The target is a DUF6876 domain-containing protein from Chryseobacterium.

Target sequence: MNSNNRTSANDLYNVYLVPEELHGYKDGYEFTEGVYDITTYENCLWLFDLILDQKTDADPETQIWCLKRMKQDFFMLTCKNKEGRKCAEIKNVEACFYFDDLTIIKKGKLFCLPIEENIY

Starting minibinder: SKETERRLEELREESDRLREKLKELRKERGGKEEPSEEEEKFLNRFFEVQDELYEIPLKYRRELEEAQ

Predicted complex (target, then binder):
């Protein structure tokens, strides 16, 4: 049994309790401190590019993006609104990513972690 | 400490090499869903490296990065 440390990334990245200066990304998108750290330490900018490629910005609602391991280095990426309506699903995402899941909140052009949702 | 800083750097360097190797192996596999034996070996090593990295608290890692 060798998967005990592969819990949710959000459980490790849980220290973001006060607002910090936002970090710029492409095309006017911005990262909170938590998102900036996770992209830096987990090398997962590809995830945010994949999200942007889904071109869901026409919907102004808060989006909940979940990356979840299906097996080995294969993941599924889904997007739901706060009411649970699915607005995107990408199967067979291949990634070198340690954790079994990661949840990212997208509010317009701002990406934040769930723990950061109400402090910006 | 100095020893923790050196170990952190060693682990990050190995993690980066493993990520690049796995990226290459995924490309060679193409669209197949079953990893090669070599890919599984490097994936297991990646998990081992990351397990050790996460023994170092995130707060401490952040402080080291800010000091650079």
């Amino acid at each position: 049994m060798n998967s005990n440390n592969r819990t949710s990334a959000n459980d490790l990245y849980n220290v973001y309790l006060v607002p910090e200066e936002l970090h710029g990304y492409k095309d006017g998108y911005e990262f909170t401190e938590g998102v900036y750290d996770i992209t830096t330490y987990e090398n997962c900018l590809w995830l945010f590019d994949l999200i942007l490629d889904q071109k869901t910005d026409a919907d102004p609602e808060t989006q909940i993006w979940c990356l979840k391991r299906m097996k080995q280095d294969f993941f599924m990426l889904t997007c739901k609104n706060k009411e649970g309506r699915k607005c995107a699903e990408i199967k067979n995402v291949e990634a070198c990513f340690y954790f079994d899941d990661l949840t990212i909140i997208k509010k317009g052009k701002l990406f934040c972690l769930p723990i950061e949702e109400n402090i910006y | 400490s100095k020893e923790t800083e050196r170990r952190l750097e060693e682990l990050r360097e190995e993690s980066d090499r493993l990520r690049e190797k796995l990226k290459e192996l995924r490309k060679e596999r193409g669209g197949k869903e079953e990893p090669s034996e070599e890919e599984e070996k490097f994936l297991n090593r990646f998990f081992e490296v990351q397990d050790e990295l996460y023994e170092i608290p995130l707060k401490y890692r952040r402080e080291l990065e800010e000091a650079q």

All structures and outcomes here were computed, and none has been tested in the lab.

The first round swapped the binder's R29→L, E40→Y and F47→M, which together were expected to hurt. In the starting design, R29 formed salt bridges with target D73 and E94, F47 lay against target R6 and Y98, and E40 only grazed target Q72. The variant could not be placed reliably on the target. Leucine cannot pair with acids, so losing R29's charge was one plausible cause. The starting design remained the parent.

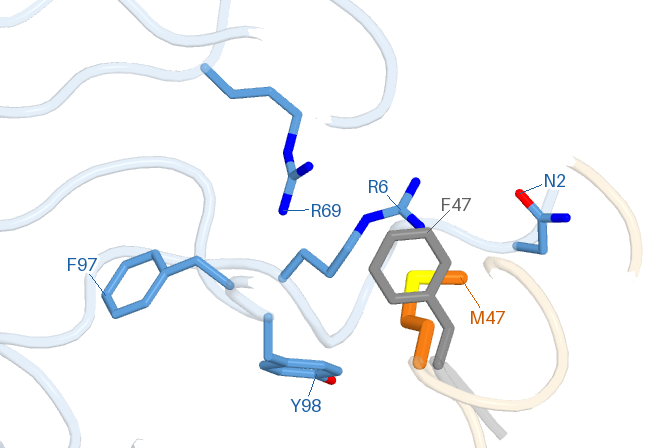
F47→M overlaid on the parent's pose near target R6, R69 and Y98, with the old side chain gray, the new one orange and target residues blue. Dashes in these pictures mark polar contacts in a single prediction; the text goes by what most predictions agree on, which may be fewer bonds.

Round 2 combined D51→V with L58→A and was expected to hurt badly. On the binder's second helix, D51 had hydrogen-bonded to target Y98, while L58 on the third rested against target Y13 and Y41. Valine cannot make that bond and alanine has little reach, which may be why no dependable binding mode emerged.

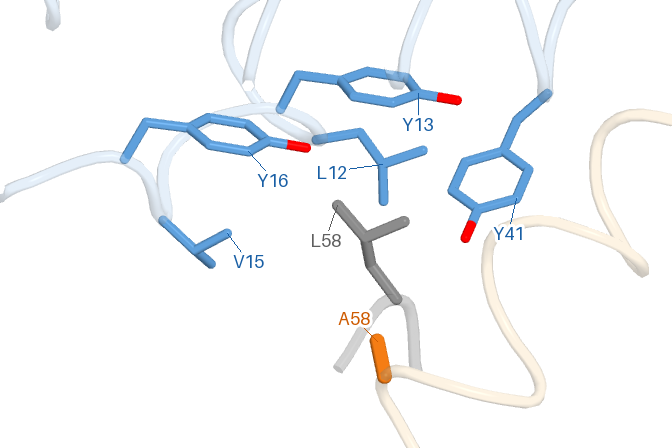
L58→A overlaid on the parent's pose beside target L12, Y13 and Y41.

R19→Q and P35→L, in round 3, were expected to help greatly. From the first helix, R19 had hydrogen-bonded to the backbone of target E42 and C96. Glutamine bonded to target N43 instead and lay against C96. In the loop after that helix, proline had touched target Q72, and leucine reached F74 as well, a suitable partner for a greasy side chain. Binder R26 also gained a salt bridge to target D73. Either swap could have driven the gain, and both entered the new parent.

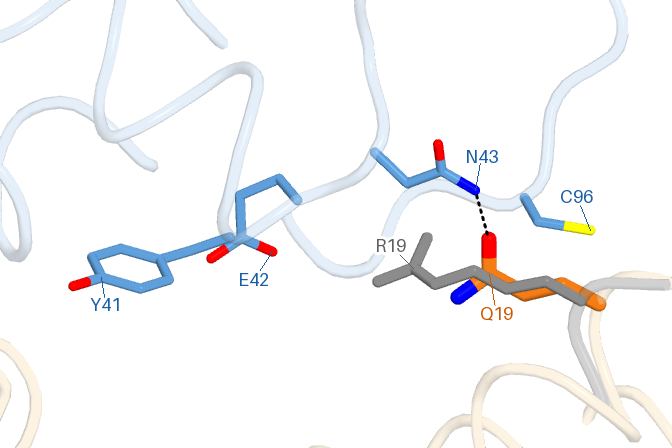
R19→Q beside target E42, N43 and C96.

Round 4 tried L22→V with L35→F, and the pair was expected to hurt severely. Binder L22 had covered target C96, and L35 had sat against target Q72 and F74. The variant's position was too uncertain to read contacts from. Valine may have been too short, or phenylalanine too bulky.

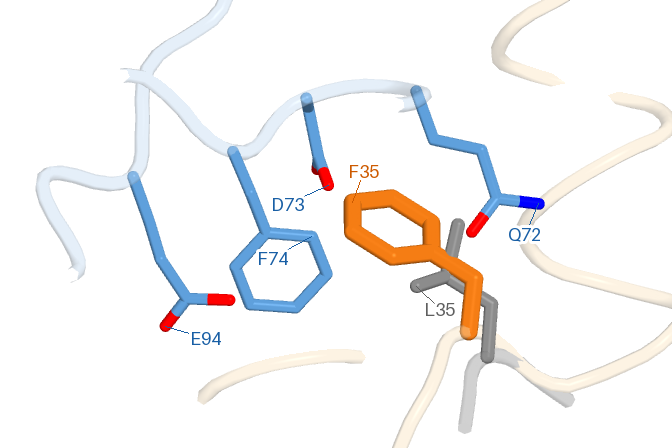
L35→F overlaid on the parent's pose near target Q72, D73 and F74.

Q19→R, F47→L and D51→R followed in round 5 and were expected to hurt a great deal. Binder F47 had lain against target R6, R69 and Y98, with D51 bonded to Y98 and Q19 to target N43. No trustworthy complex was predicted. Arginine at 51 reversed a charge near target R6, a possible liability that could not be separated from the other swaps.

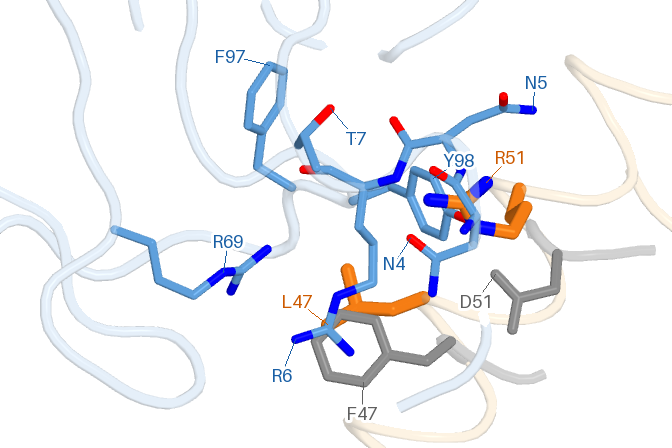
F47→L and D51→R overlaid on the parent's pose near target R6, R69 and Y98.

In round 6, L35→Q with F46→M was expected to hurt heavily. The binder's F46 ring had nestled against target C96, F97 and Y98, and L35 against Q72 and F74. Trading a flat ring for a flexible chain and a leucine for a polar amide may have weakened both nonpolar patches, though the placement was too doubtful to confirm it.

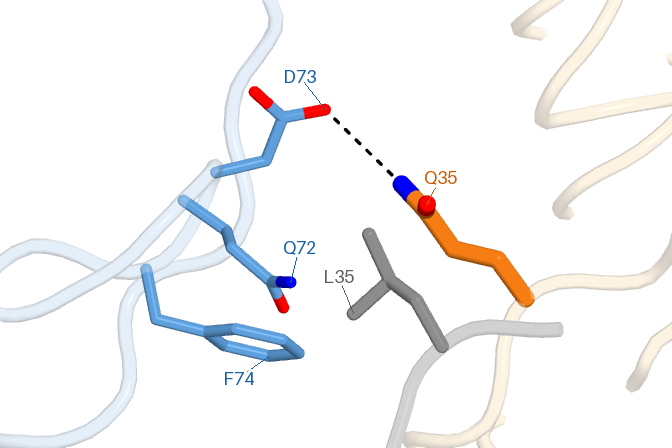
L35→Q beside target Q72, D73 and F74.

Round 7 brought F47→N and R61→K, which were expected to help. Asparagine only brushed target R6 and Y98, where phenylalanine had made fuller contact, so a large ring appeared unnecessary there. Lysine settled against target Y41, which arginine had hardly reached. Binder Q19 moved its hydrogen bond from target N43 to the E42 backbone, and binder E33 gained a salt bridge to target K71, although L35 lost touch with target F74. This variant became the parent.

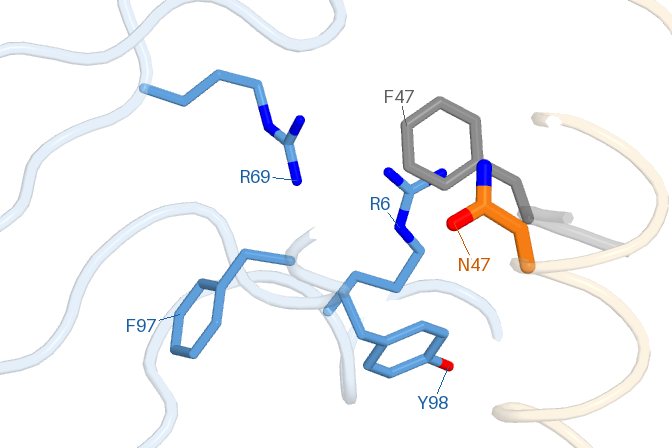
F47→N near target R6, R69 and Y98.

L53→M and L58→I, in round 8, were expected to make little difference. Methionine lay against target Y41 just as binder L53 had. Isoleucine kept target Y13 but gave up L58's contacts with target L12 and Y41, while binder L35 regained target F74. Both sites seemed to tolerate these similarly sized nonpolar side chains, and the parent was unchanged.

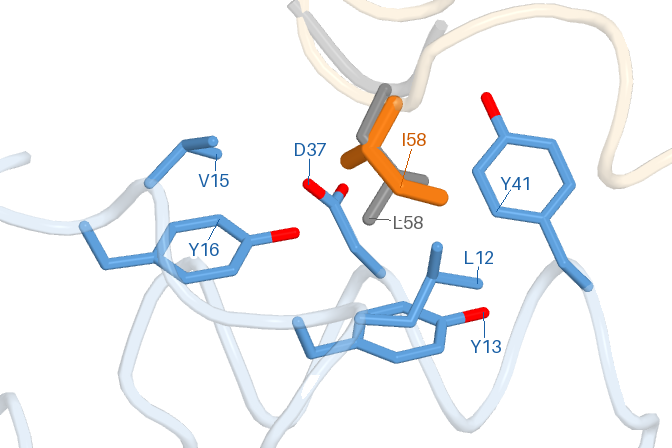
L58→I among target L12, Y13 and Y41.

Round 9 paired D16→L with N47→Q and was expected to hurt sharply. Binder D16 had skimmed target N43, and leucine found no lasting partner. The longer amide at 47 did gain a hydrogen bond to target R6. However, binder Q19 switched from the target's E42 backbone back to N43, and R26 lost its salt bridge to target D73. The setback may have come from this loosening along the first helix.

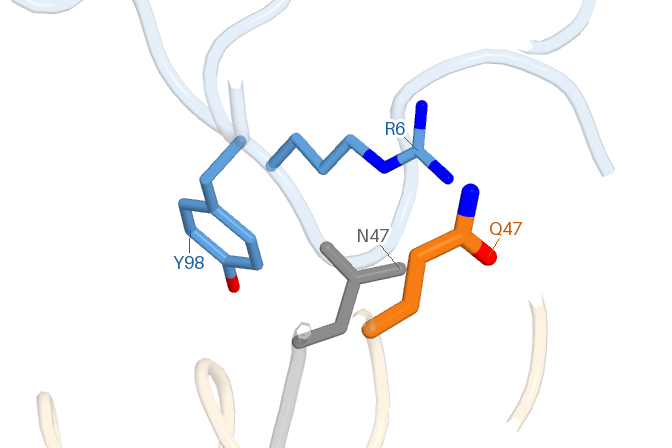
N47→Q beside target R6 and Y98.

The swaps of round 10, L35→V, F46→W and R62→M, were expected to hurt considerably. Valine barely reached target Q72, where leucine had rested. Tryptophan met the same target residues as F46, namely C96, F97 and Y98. Methionine lay against target D37 and Y41, giving up R62's salt bridge to target E20 and its contact with Y16. Binder Q19 and Q50 also lost their bonds to the target backbone, so the larger ring apparently did not make up for lost polar contacts.

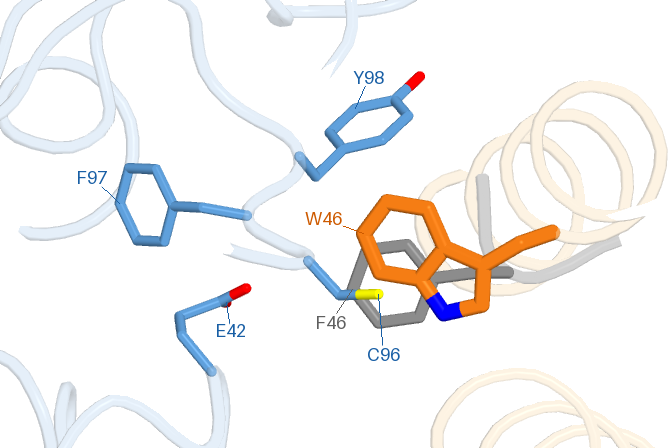
F46→W against target C96, F97 and Y98.

Round 11 restored two starting residues through Q19→R and K61→R, a step expected to hurt. R19 kept the bond to the target's E42 backbone and added one to that of C96, but R61 scarcely touched target Y41. Binder R12 also left Y41, Q50 lost its bond to that residue's backbone, and F46 lost target F97. New salt bridges from binder R29 and R62 seemingly did not compensate for the disturbed fit around Y41.

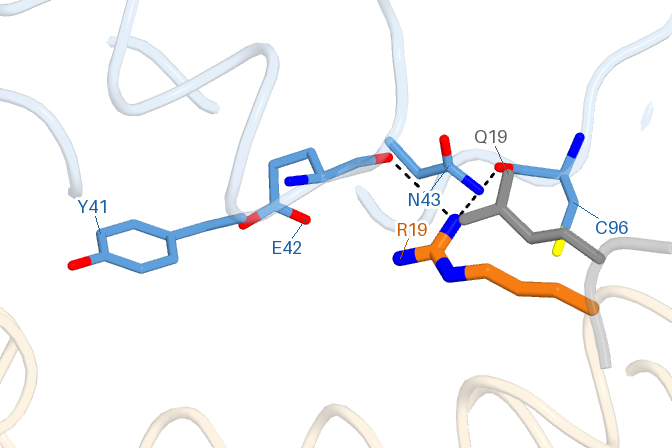
Q19→R beside target E42, N43 and C96.

L35→M and Y54→W were expected to hurt badly in round 12. Binder Y54 had been a hub, lying among target L12, Y13, Y41, E42, Y98 and F99 and hydrogen-bonding to Y13 and E42. Tryptophan kept only L12, Y98 and F99 and made neither bond. Methionine at 35 retained target Q72 and added D73, so the likelier cause was the loss of tyrosine's hydroxyl and shape.

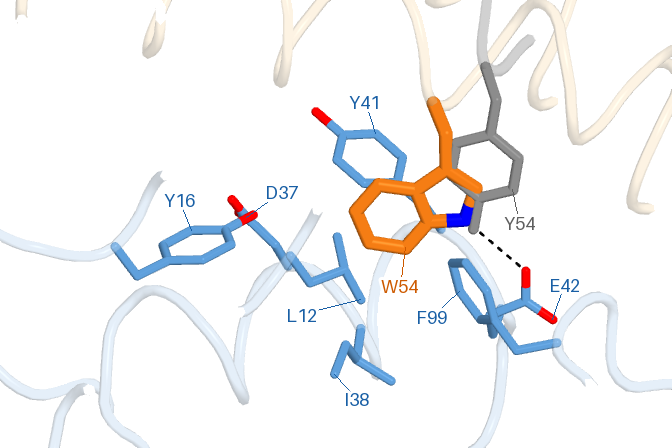
Y54→W among target L12, Y41, E42 and F99.

Round 13 made the swaps R26→L, R29→M and R62→W, and these were expected to hurt severely. The binder's arginines had formed salt bridges with target D73, E94 and E20, respectively. With uncharged replacements, the binder had no clear predicted position. These acidic patches probably needed positive partners, though which arginine mattered most was unresolved.

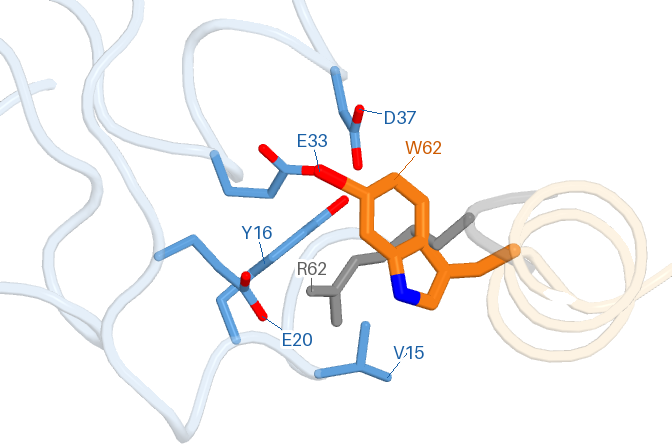
R62→W near target Y16, E20, E33 and D37.

In round 14, D51→V came with E65→Y, and the combination was expected to hurt greatly. Binder E65 had hydrogen-bonded to target Y41 while sitting close to the like charges of target E33 and D37. Tyrosine removed that charge, yet the complex could not be modelled with confidence. As in rounds 2 and 5, D51 had been replaced, which hinted that its bond to target Y98 mattered.

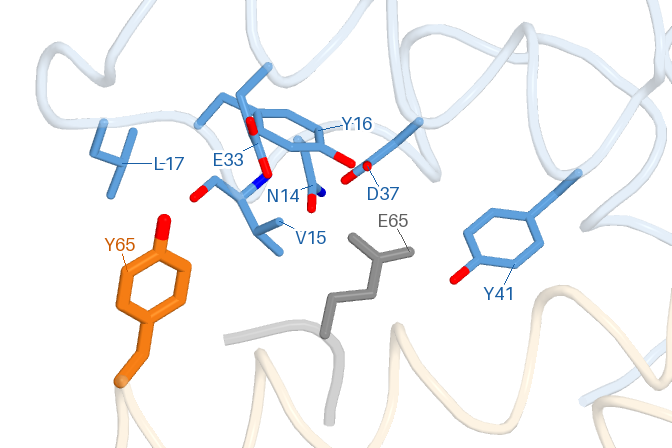
E65→Y overlaid on the parent's pose near target E33, D37 and Y41.

D16→N and E33→V, the binder swaps of round 15, were expected to hurt markedly. Valine gave up the loop's salt bridge to target K71 for a glancing touch on F74, and asparagine lost D16's faint contact with target N43. As in round 9, Q19 left the target's E42 backbone and R26 parted from target D73. The recurrence suggested that D16 helped seat the first helix, although it was never changed alone.

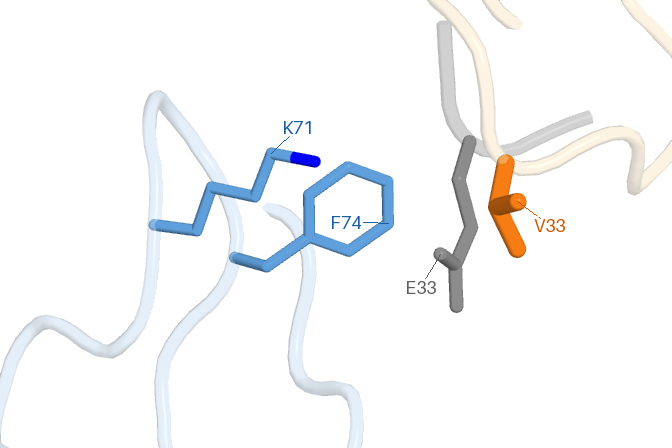
Binder E33→V near target K71 and F74.

Round 16 introduced L18→I, K32→G and L58→M, which were expected to help. Binder position 18 had no stable target contact either way, and position 32 stayed at the fringe of target F74. Methionine kept target L12 and Y13 and exchanged Y41 for V15, its flexible chain perhaps suiting that nonpolar patch. Binder R26 gained a salt bridge to target E94 and L35 returned to F74, possibly because glycine freed the loop. The salt bridge from binder E33 to target K71 was lost, so it was evidently dispensable. All three swaps passed into the new parent.

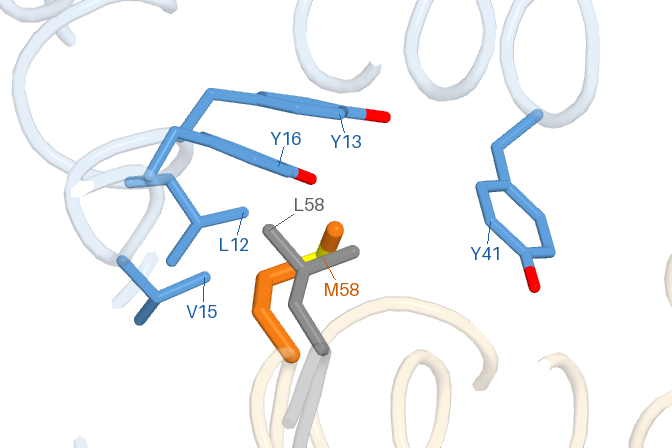
L58→M among target L12, Y13 and V15.

With R12→H and P57→L, round 17 was expected to hurt heavily. Binder R12 had stretched across target T40 and Y41, whereas histidine hydrogen-bonded to the T40 backbone and to N43. Leucine reached target L12 and Y41 from a loop position that had made no regular contact. Binder L8 and K61 both lost Y41, however, and Q19 lost the target's E42 backbone. The new contacts may have come at the expense of more useful ones.

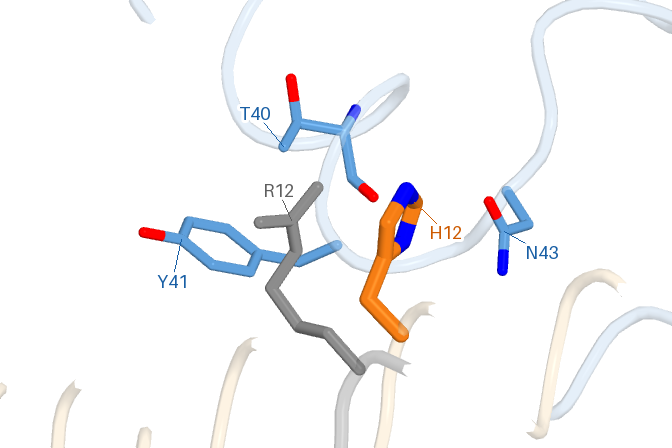
R12→H beside target T40, Y41 and N43.

R12→H returned alongside E65→R in round 18, and the pair was expected to hurt. Arginine at 65 replaced the apparent repulsion from target E33 and D37 with salt bridges, but gave up the hydrogen bond to target Y41. Histidine again bonded to the target's T40 backbone, and both it and binder L8 were off Y41. Better charge matching seemed not to repay the weaker hold on that tyrosine.

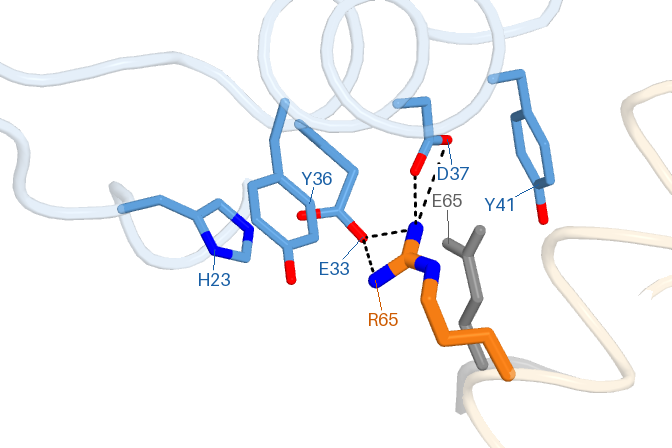
E65→R near target E33, Y36, D37 and Y41.

Round 19 combined K61→R and E65→R and was expected to hurt a great deal. Both arginines lay against target Y41, R61 added a backbone hydrogen bond to it, and R65 and binder R62 each bridged to target E33 and D37. Meanwhile binder L8 lost Y41, Q19 lost the target's E42 backbone, and R26 slipped off target A95. The gains on the third helix may have pulled the first out of place, though the contacts did not fully explain so large a drop.

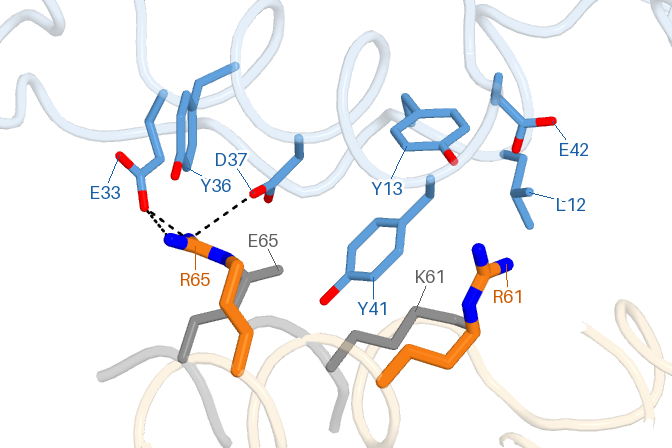
E65→R and K61→R near target E33, D37 and Y41.

The best design was the parent from round 16, which carried L18→I, R19→Q, K32→G, P35→L, F47→N, L58→M and R61→K. It had a confidently modelled interface and was predicted to be far better than the start.

Final sequence: SKETERRLEELREESDRIQEKLKELRKERGGGEELSEEEEKFLNRFNEVQDELYEIPMKYKRELEEAQ

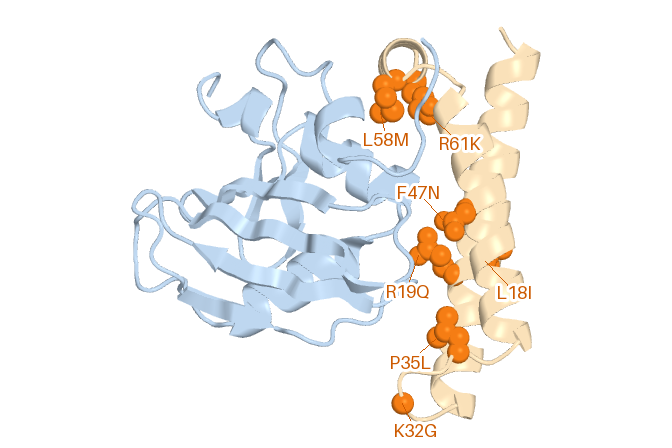
The final complex, with the target pale blue, the binder pale orange and side chains that differ from the start as orange spheres.

Because swaps always came in groups, the preferences of single positions remained inferences. At the centre, the predictions favored tyrosine at binder position 54, bonded to target Y13 and E42, phenylalanine at 46 against target C96, F97 and Y98, and aspartate at 51 bonded to Y98. A small amide sufficed at 47. Medium-sized nonpolar side chains suited the flanks: leucine at 22 on target C96, leucine at 35 by target Q72 and F74, and methionine at 58 by target L12, Y13 and V15.

The favored design surrounded target Y41 with binder L8, R12, Q50, L53, K61 and E65, and held the first helix through D16 at target N43 and Q19 at the E42 backbone. It kept arginines at 26 and 29 for the target's D73 and E94 patch, and at 62 for target E20.

The predictions argued against stripping those arginines, replacing binder D16 or D51, or putting tryptophan at 46 or 54. Nor did they reward extra salt bridges to target E33 and D37, which came with lost contacts around Y41. Several variants that added contacts fared worse, and preserving the fit around target Y41, E42 and Y98 appeared to matter more.